The site on this target, a Pectobacterium phage tail protein (possibly just one domain of it), is mostly helical and mixes greasy and aromatic side chains with polar and acidic ones. A binder has to cover the greasy parts without cutting the polar groups off from water or other partners. Here the binder is a nanobody, with binding loops CDR1, CDR2 and CDR3. All structures and binding effects described are computed, not measured in a laboratory.

Target sequence: MNYKNLLQPDNVPVKTTILGHPVFLCRMTAKQLDDYEKAVAAVPDGKDQASEKSRLGIQLILDALRNEDGSTPKPSELPKVDDLLASRSPGDLLEAMVAVQTVSWSTRAEAEKN

Starting binder: QVQLQESGGGLVQAGGSLRLSCAAAGRGLVIAIMGWFRQAPGKEREFVGTMLTYKGSTYYADSVKGRFIISRDNAKNTVYLQMNSLKPEDTAVYYCAAAIIDTNDESKFRYWGQGTQVTVSS

Co-folded model of the target and the binder:
Amino acid sequence: MNYKNLLQPDNVPVKTTILGHPVFLCRMTAKQLDDYEKAVAAVPDGKDQASEKSRLGIQLILDALRNEDGSTPKPSELPKVDDLLASRSPGDLLEAMVAVQTVSWSTRAEAEKN
Amino acid sequence: QVQLQESGGGLVQAGGSLRLSCAAAGRGLVIAIMGWFRQAPGKEREFVGTMLTYKGSTYYADSVKGRFIISRDNAKNTVYLQMNSLKPEDTAVYYCAAAIIDTNDESKFRYWGQGTQVTVSS
Repeated sequence: MNYKNLLQPDNVPVKTTILGHPVFLCRMTAKQLDDYEKAVAAVPDGKDQASEKSRLGIQLILDALRNEDGSTPKPSELPKVDDLLASRSPGDLLEAMVAVQTVSWSTRAEAEKN
Repeated sequence: QVQLQESGGGLVQAGGSLRLSCAAAGRGLVIAIMGWFRQAPGKEREFVGTMLTYKGSTYYADSVKGRFIISRDNAKNTVYLQMNSLKPEDTAVYYCAAAIIDTNDESKFRYWGQGTQVTVSS
């Protein structure tokens, strides 16, 4: 019995809608989500704290994007963090983050229904 | 982690009003749904109302519809439950709860406050 197969996730991305557009999302690893939470906690208190936390959230959204075949998009195919921050309302960005969270924290079956 | 803290409970006469607050703190996770629940002594915990935080949509149990209003203060990351026309049967411990996923399943409310007592005297 080779339990190293437990390291092999399926690579089928979850098809959904973000910011009014069809996308494919990966289910993020526990490490990716932990790293994100730690990065947010490390943002210093101050007047720039909210915008820096928003940039980290947008980066998590972008890191979840996949091509239909499950491969990672080229950087040139992704919007820049600052452009999304400038073009989208906080409510739009919160809704996008909820989609990423739903794909990652739901069961595989629940995530695929969405 | 999401941390929730209720406040604003107390004793009020029937017909009166009371406003509960739920302060939320999270480490980068977005609260998708904020809910209010209540539990009277010897009874099961029951649904009071919810808000979809990213849309502002609200939903209420029939027993409180028209009397209770959920609102949000985005600047303070706080959700409120305004309770009007209170009745003795509204006496309960009130809990705020949160889900970080978009779901209709109440079992997915994984974060809960400690509860605040509301007592409505006749």

Residues are numbered sequentially along each chain, not by an antibody scheme. Each mutant is made from and compared with the reference, the best design so far, which is initially the starting binder.

## Mutant 1: N104G

Binder N104, in CDR3, has no steady contact with the target. Does N104G raise, lower or preserve predicted binding?

Result: It lowers it sharply, and no reliable bound arrangement emerges. Contacts do not explain this, though glycine may loosen the loop. The reference keeps N104.

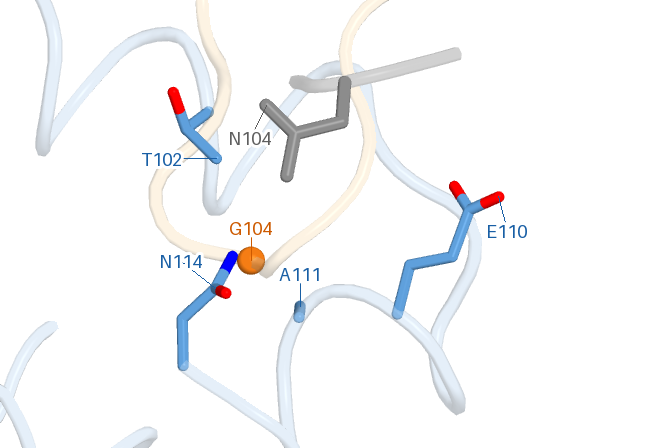
N104G overlaid on the reference pose near target T102, E110 and N114, with the old side chain gray, the new one orange and target residues blue. Dashes in these pictures mark polar contacts in a single prediction; the discussion ignores those that don't recur across predictions.

## Mutant 2: Y54P

Binder Y54, in CDR2, rests against target L94, E95 and V98. Would Y54P help or hurt the modelled interaction?

Result: It hurts badly, leaving the binder's placement uncertain. Proline lacks the broad aromatic face that probably covers this stretch of helix, and it also constrains the backbone. Y54 stays.

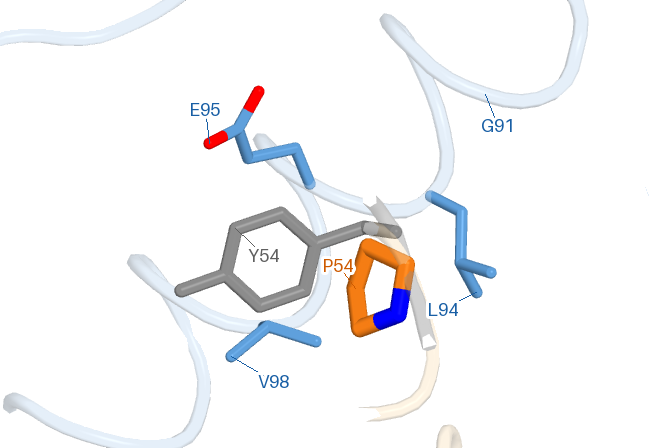
Y54P with target L94, E95 and V98.

## Mutant 3: G28D

Binder G28, in CDR1, hydrogen-bonds through its backbone to target Y36. A colleague thinks G28D weakens predicted binding. Is that so?

Result: Yes, greatly, and the model cannot settle on a complex. A side chain may crowd this close approach or disfavor a backbone shape that glycine allows. G28 stays.

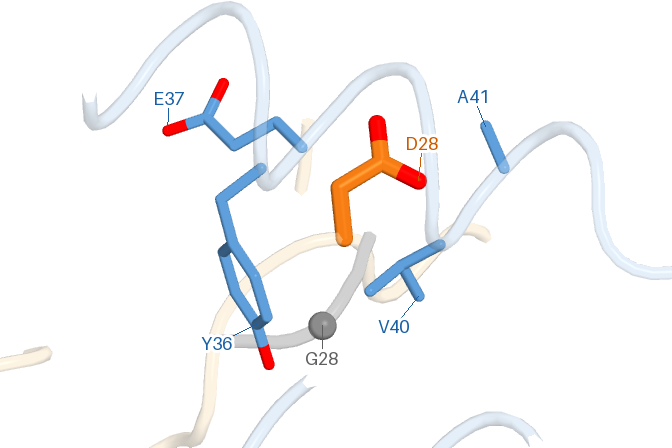
G28D with target Y36, E37 and V40.

## Mutant 4: Y54D

Y54D puts a short acid in place of the binder ring that covers target L94, E95 and V98. Is binding expected to rise, fall or hold?

Result: Predicted binding falls steeply, with no dependable pose. Aspartate offers little nonpolar surface and may also be repelled by target E95. The edit is dropped.

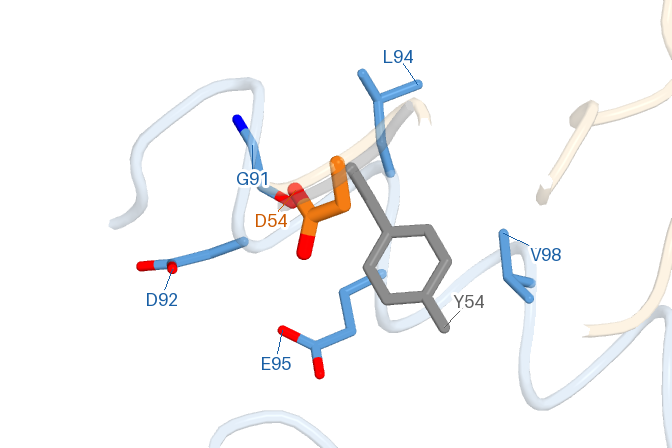
Y54D overlaid on the reference pose near target L94, E95 and V98.

## Mutant 5: I100N

Binder I100, in CDR3, lies against target W105 and makes a backbone hydrogen bond to target Q101. Would I100N help or hurt in the prediction?

Result: It hurts, although asparagine keeps both contacts. Elsewhere, binder R27 gains packing on target A41, a hydrogen bond to the target V43 backbone and a salt bridge with target D45, while binder G28 loses its bond to target Y36. An amide is probably a poorer partner for the tryptophan ring, and the rearranged CDR1 does not compensate. I100 stays.

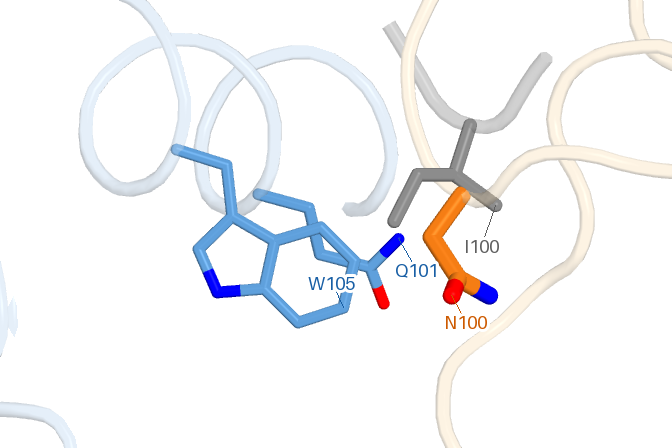
I100N with target Q101 and W105.

## Mutant 6: V30A

Binder V30, in CDR1, nestles against target L94, M97 and V98, and its backbone bonds to target Q101. Is V30A predicted to bind more poorly than the reference?

Result: Yes, far more poorly, and it is not placed with confidence. Losing valine's methyl branches probably leaves this greasy patch underfilled. V30 is retained.

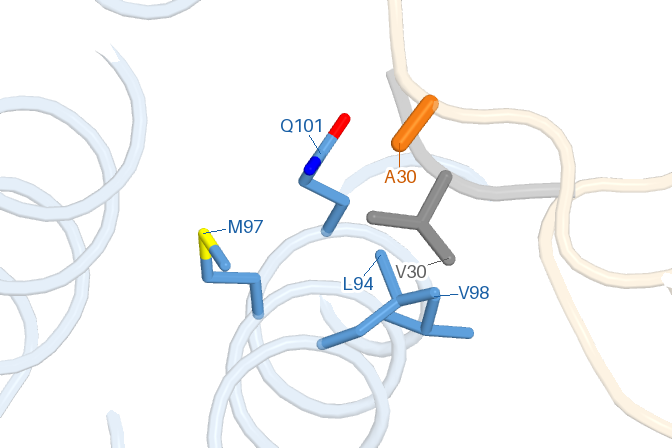
V30A with target L94, M97, V98 and Q101.

## Mutant 7: I100S

I100S shrinks the binder residue that touches target W105 and bonds to target Q101. Does it raise, lower or preserve computed binding?

Result: It lowers it greatly, and no convincing complex forms. Serine is polar like asparagine but smaller, so it likely covers the tryptophan even less well. I100 stays.

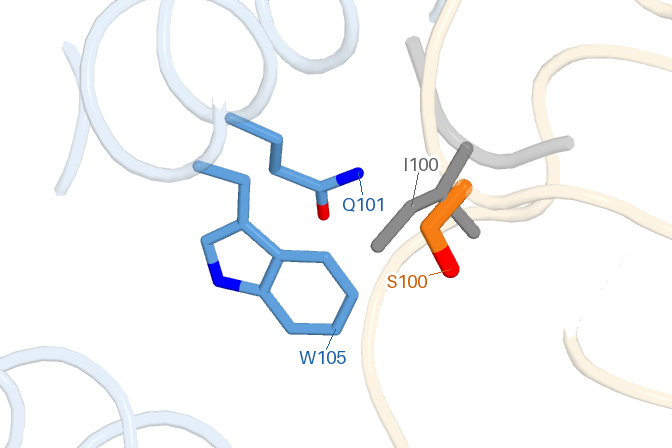
I100S with target Q101 and W105.

## Mutant 8: G28S

G28S adds a small, neutral side chain where the binder backbone bonds to target Y36. Would it help or hurt predicted binding?

Result: It hurts severely, and the pose becomes uncertain. Since serine fails as aspartate does, the problem is probably room or backbone shape more than charge. G28 stays.

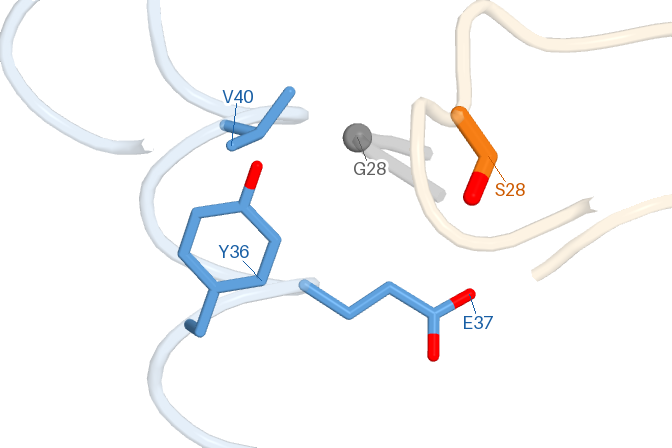
G28S with target Y36, E37 and V40.

## Mutant 9: A32M

Binder A32, in CDR1, touches target V98. A colleague expects A32M to model as a weaker binder. Do you agree?

Result: Your colleague is right, by a wide margin, and no trustworthy pose is found. Methionine suits a greasy neighbor chemically but may be too long for the space. A32 stays.

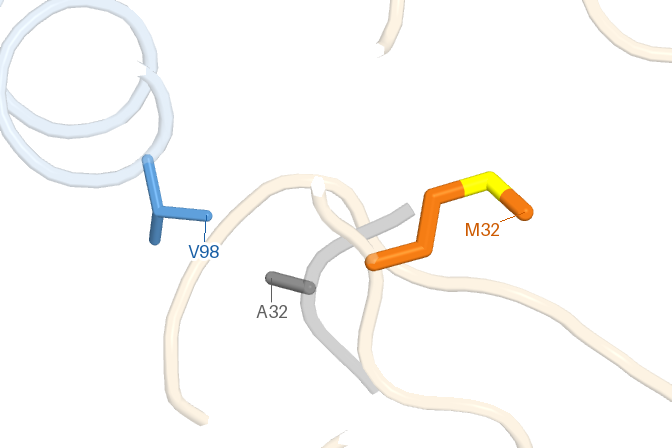
A32M overlaid on the reference pose near target V98.

## Mutant 10: Y54R

Y54R swaps the binder ring on target L94, E95 and V98 for a long, positive side chain. Indicate whether predicted binding rises, falls or holds.

Result: It falls sharply, without a settled complex. Arginine could in principle pair with target E95, yet both charges fail here, suggesting that the ring's packing matters more. Y54 stays.

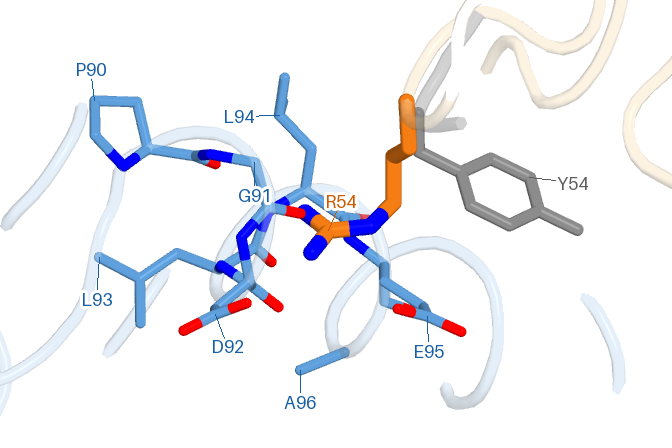
Y54R overlaid on the reference pose near target D92, L94 and E95.

## Mutant 11: V30Y

V30Y enlarges the binder residue that meets target L94, M97, V98 and Q101. Would it help or hurt the computed interaction?

Result: It hurts, though less than alanine does. Tyrosine still packs on target L94 and M97 and keeps the backbone bond to target Q101, but loses target V98. The ring probably fits less snugly than compact valine. V30 stays.

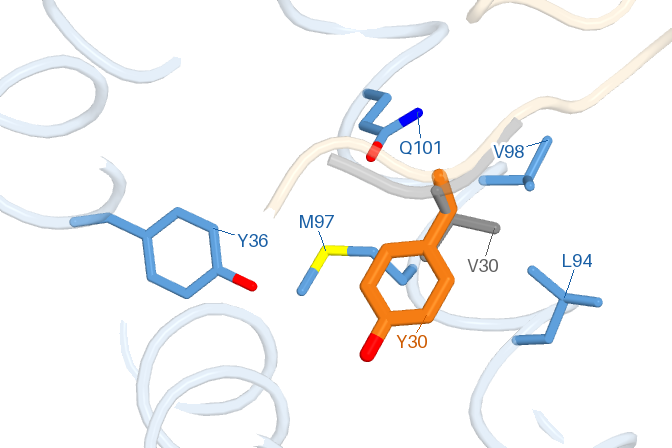
V30Y with target L94, M97, V98 and Q101.

## Mutant 12: D102K

Binder D102, in CDR3, makes a backbone hydrogen bond to target T102. Is it true that D102K binds more poorly in the model?

Result: No, it is predicted to bind more strongly. The backbone bond survives, and lysine adds packing on target V98, probably through its long hydrocarbon stem. A positive charge may also suit this acidic site, although no salt bridge to the lysine appears. This mutant becomes the reference.

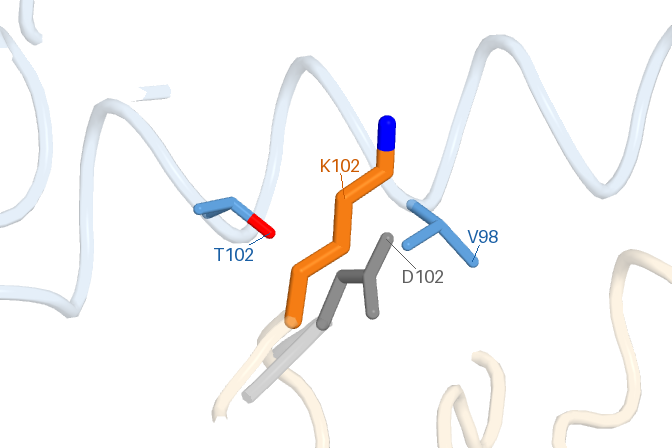
D102K with target V98 and T102.

## Mutant 13: L29I

In the reference, which now carries D102K, binder L29 in CDR1 contacts target E37, Q101 and W105. Does L29I raise, lower or preserve predicted binding?

Result: It raises it. Isoleucine keeps target E37 and W105 and trades target Q101 for Y36, while binder R27 gains contact with target A41. Branching closer to the backbone may seat the loop better against the target's aromatic residues. The reference now carries both D102K and L29I.

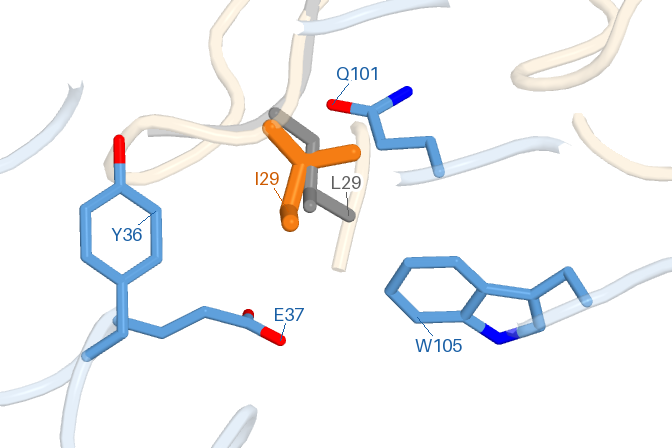
L29I with target Y36, E37, Q101 and W105.

## Mutant 14: T53Y

Binder T53, in CDR2, only grazes target L94. Would T53Y help or hurt modelled binding?

Result: It hurts considerably. The tyrosine makes no lasting contact with the target, so its bulk adds no packing. Contacts do not explain so large a loss, but threonine may help shape the loop that presents binder Y54. T53 stays.

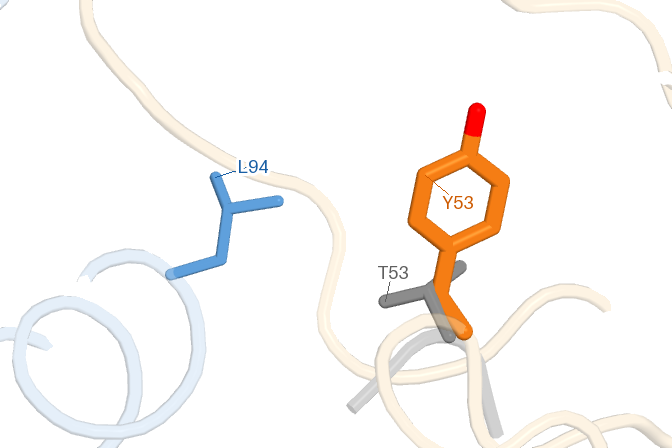
T53Y with target L94.

## Mutant 15: A32T

A32T puts a branched, hydroxyl-bearing side chain where the binder's alanine touches target V98. A colleague suspects weaker predicted binding. What is your opinion?

Result: The prediction is indeed much weaker, with no clear docking position. Taken with methionine, this suggests little room for anything larger than a methyl group. A32 stays.

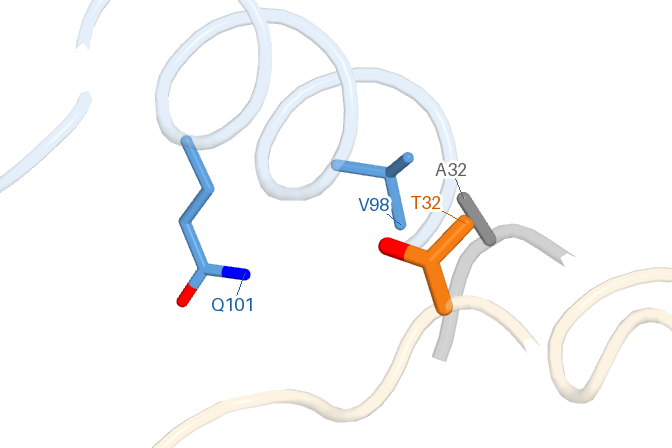
A32T with target V98 and Q101.

## Mutant 16: I101Q

Binder I101, in CDR3, sits against target T102, W105 and S106. Does I101Q raise, lower or preserve computed binding?

Result: It lowers it steeply, and the binder is no longer reliably placed. Despite the neighboring hydroxyl groups, a flexible amide probably cannot replace isoleucine's close fit against the tryptophan. I101 stays.

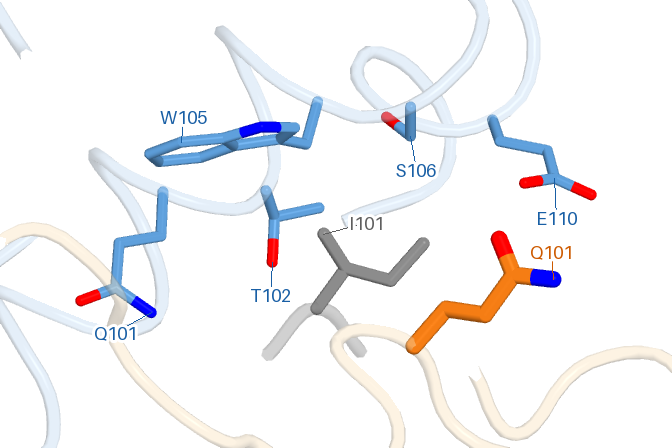
I101Q overlaid on the reference pose near target T102, W105 and S106.

## Mutant 17: G28L

G28L adds a greasy side chain at the binder's backbone link to target Y36. Would it help or hurt in the prediction?

Result: It hurts greatly, yielding no credible pose. Acidic, small polar and hydrophobic replacements all fail, which points to a need for glycine's small size or backbone freedom. G28 stays.

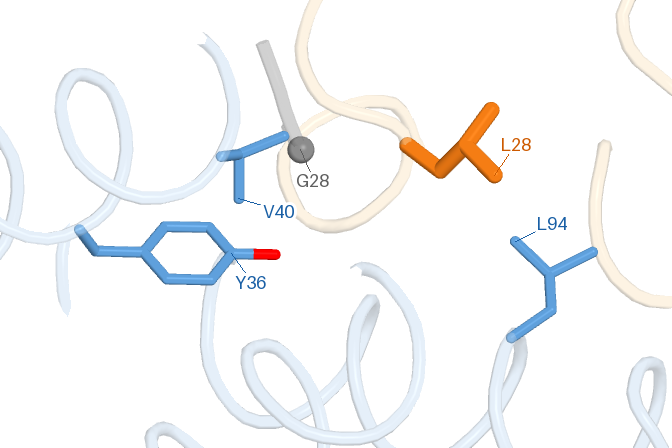
G28L overlaid on the reference pose near target Y36, V40 and L94.

## Mutant 18: T53D

T53D places an acid where the binder lightly brushes target L94. Is this mutant predicted to bind more poorly than the reference?

Result: Yes, much more poorly, and its position on the target is unresolved. Charge beside a leucine may be costly, but tyrosine's failure suggests that threonine also has a structural role. T53 stays.

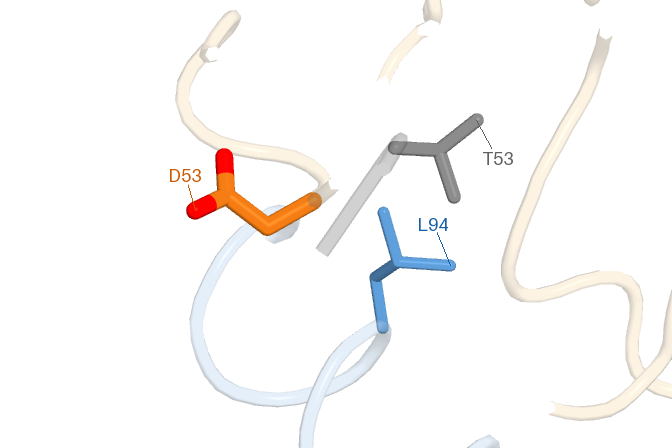
T53D with target L94.

## Mutant 19: I101L

I101L moves the branch point of the binder side chain that meets target T102, W105 and S106. Indicate whether predicted binding rises, falls or holds.

Result: It falls sharply, and no firm pose emerges. Leucine matches isoleucine in size and greasiness, so shape probably decides the fit here. I101 stays.

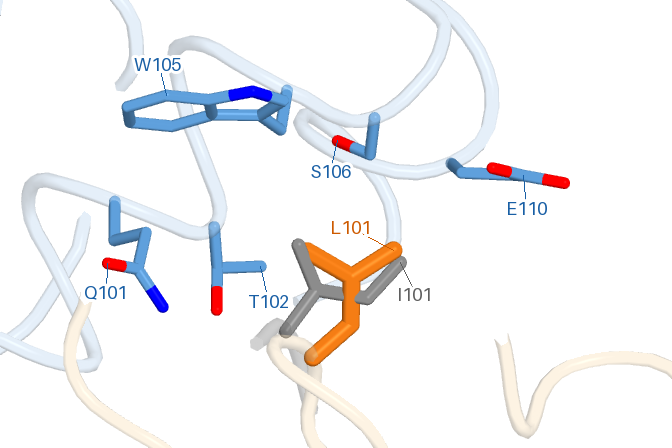
I101L with target T102, W105 and S106.

## What this target wants

The best design overall is mutant 13, which carries L29I and D102K. Its predicted binding is far better than that of the starting binder, though the modelled interface is only moderately certain.

Final binder: QVQLQESGGGLVQAGGSLRLSCAAAGRGIVIAIMGWFRQAPGKEREFVGTMLTYKGSTYYADSVKGRFIISRDNAKNTVYLQMNSLKPEDTAVYYCAAAIIKTNDESKFRYWGQGTQVTVSS

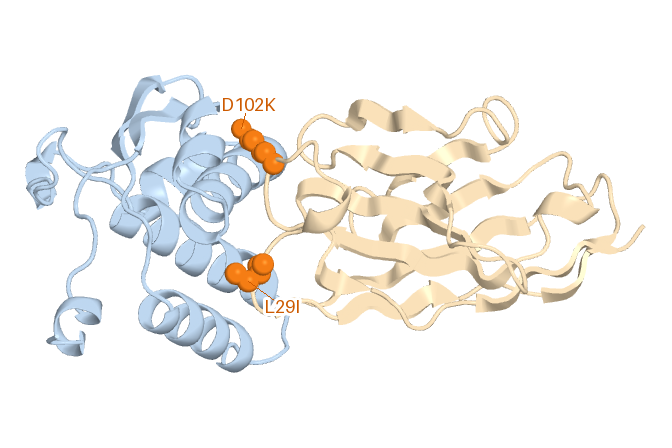
The whole final complex, with the target pale blue, the binder pale orange and the side chains changed by L29I and D102K as orange spheres.

The predictions favor closely fitted nonpolar side chains, supported by hydrogen bonds from the backbone of binder G28, V30, I100 and K102 to target Y36, Q101 and T102. Around target W105, they favor isoleucine at binder positions 29, 100 and 101. Exact shape seems to count, since isoleucine outperforms leucine at both 29 and 101.

Along the target helix bearing L94, M97 and V98, they favor a compact valine at binder position 30, a small alanine at 32, tyrosine's ring at 54 and lysine's long stem at 102.

They disfavor adding a side chain to binder G28, enlarging A32, shrinking or enlarging V30, making I100 or I101 polar, and trading Y54 for proline or a charge. They also favor leaving binder T53 and N104 in place, since residues that make little or no contact with the target may still hold a loop in shape.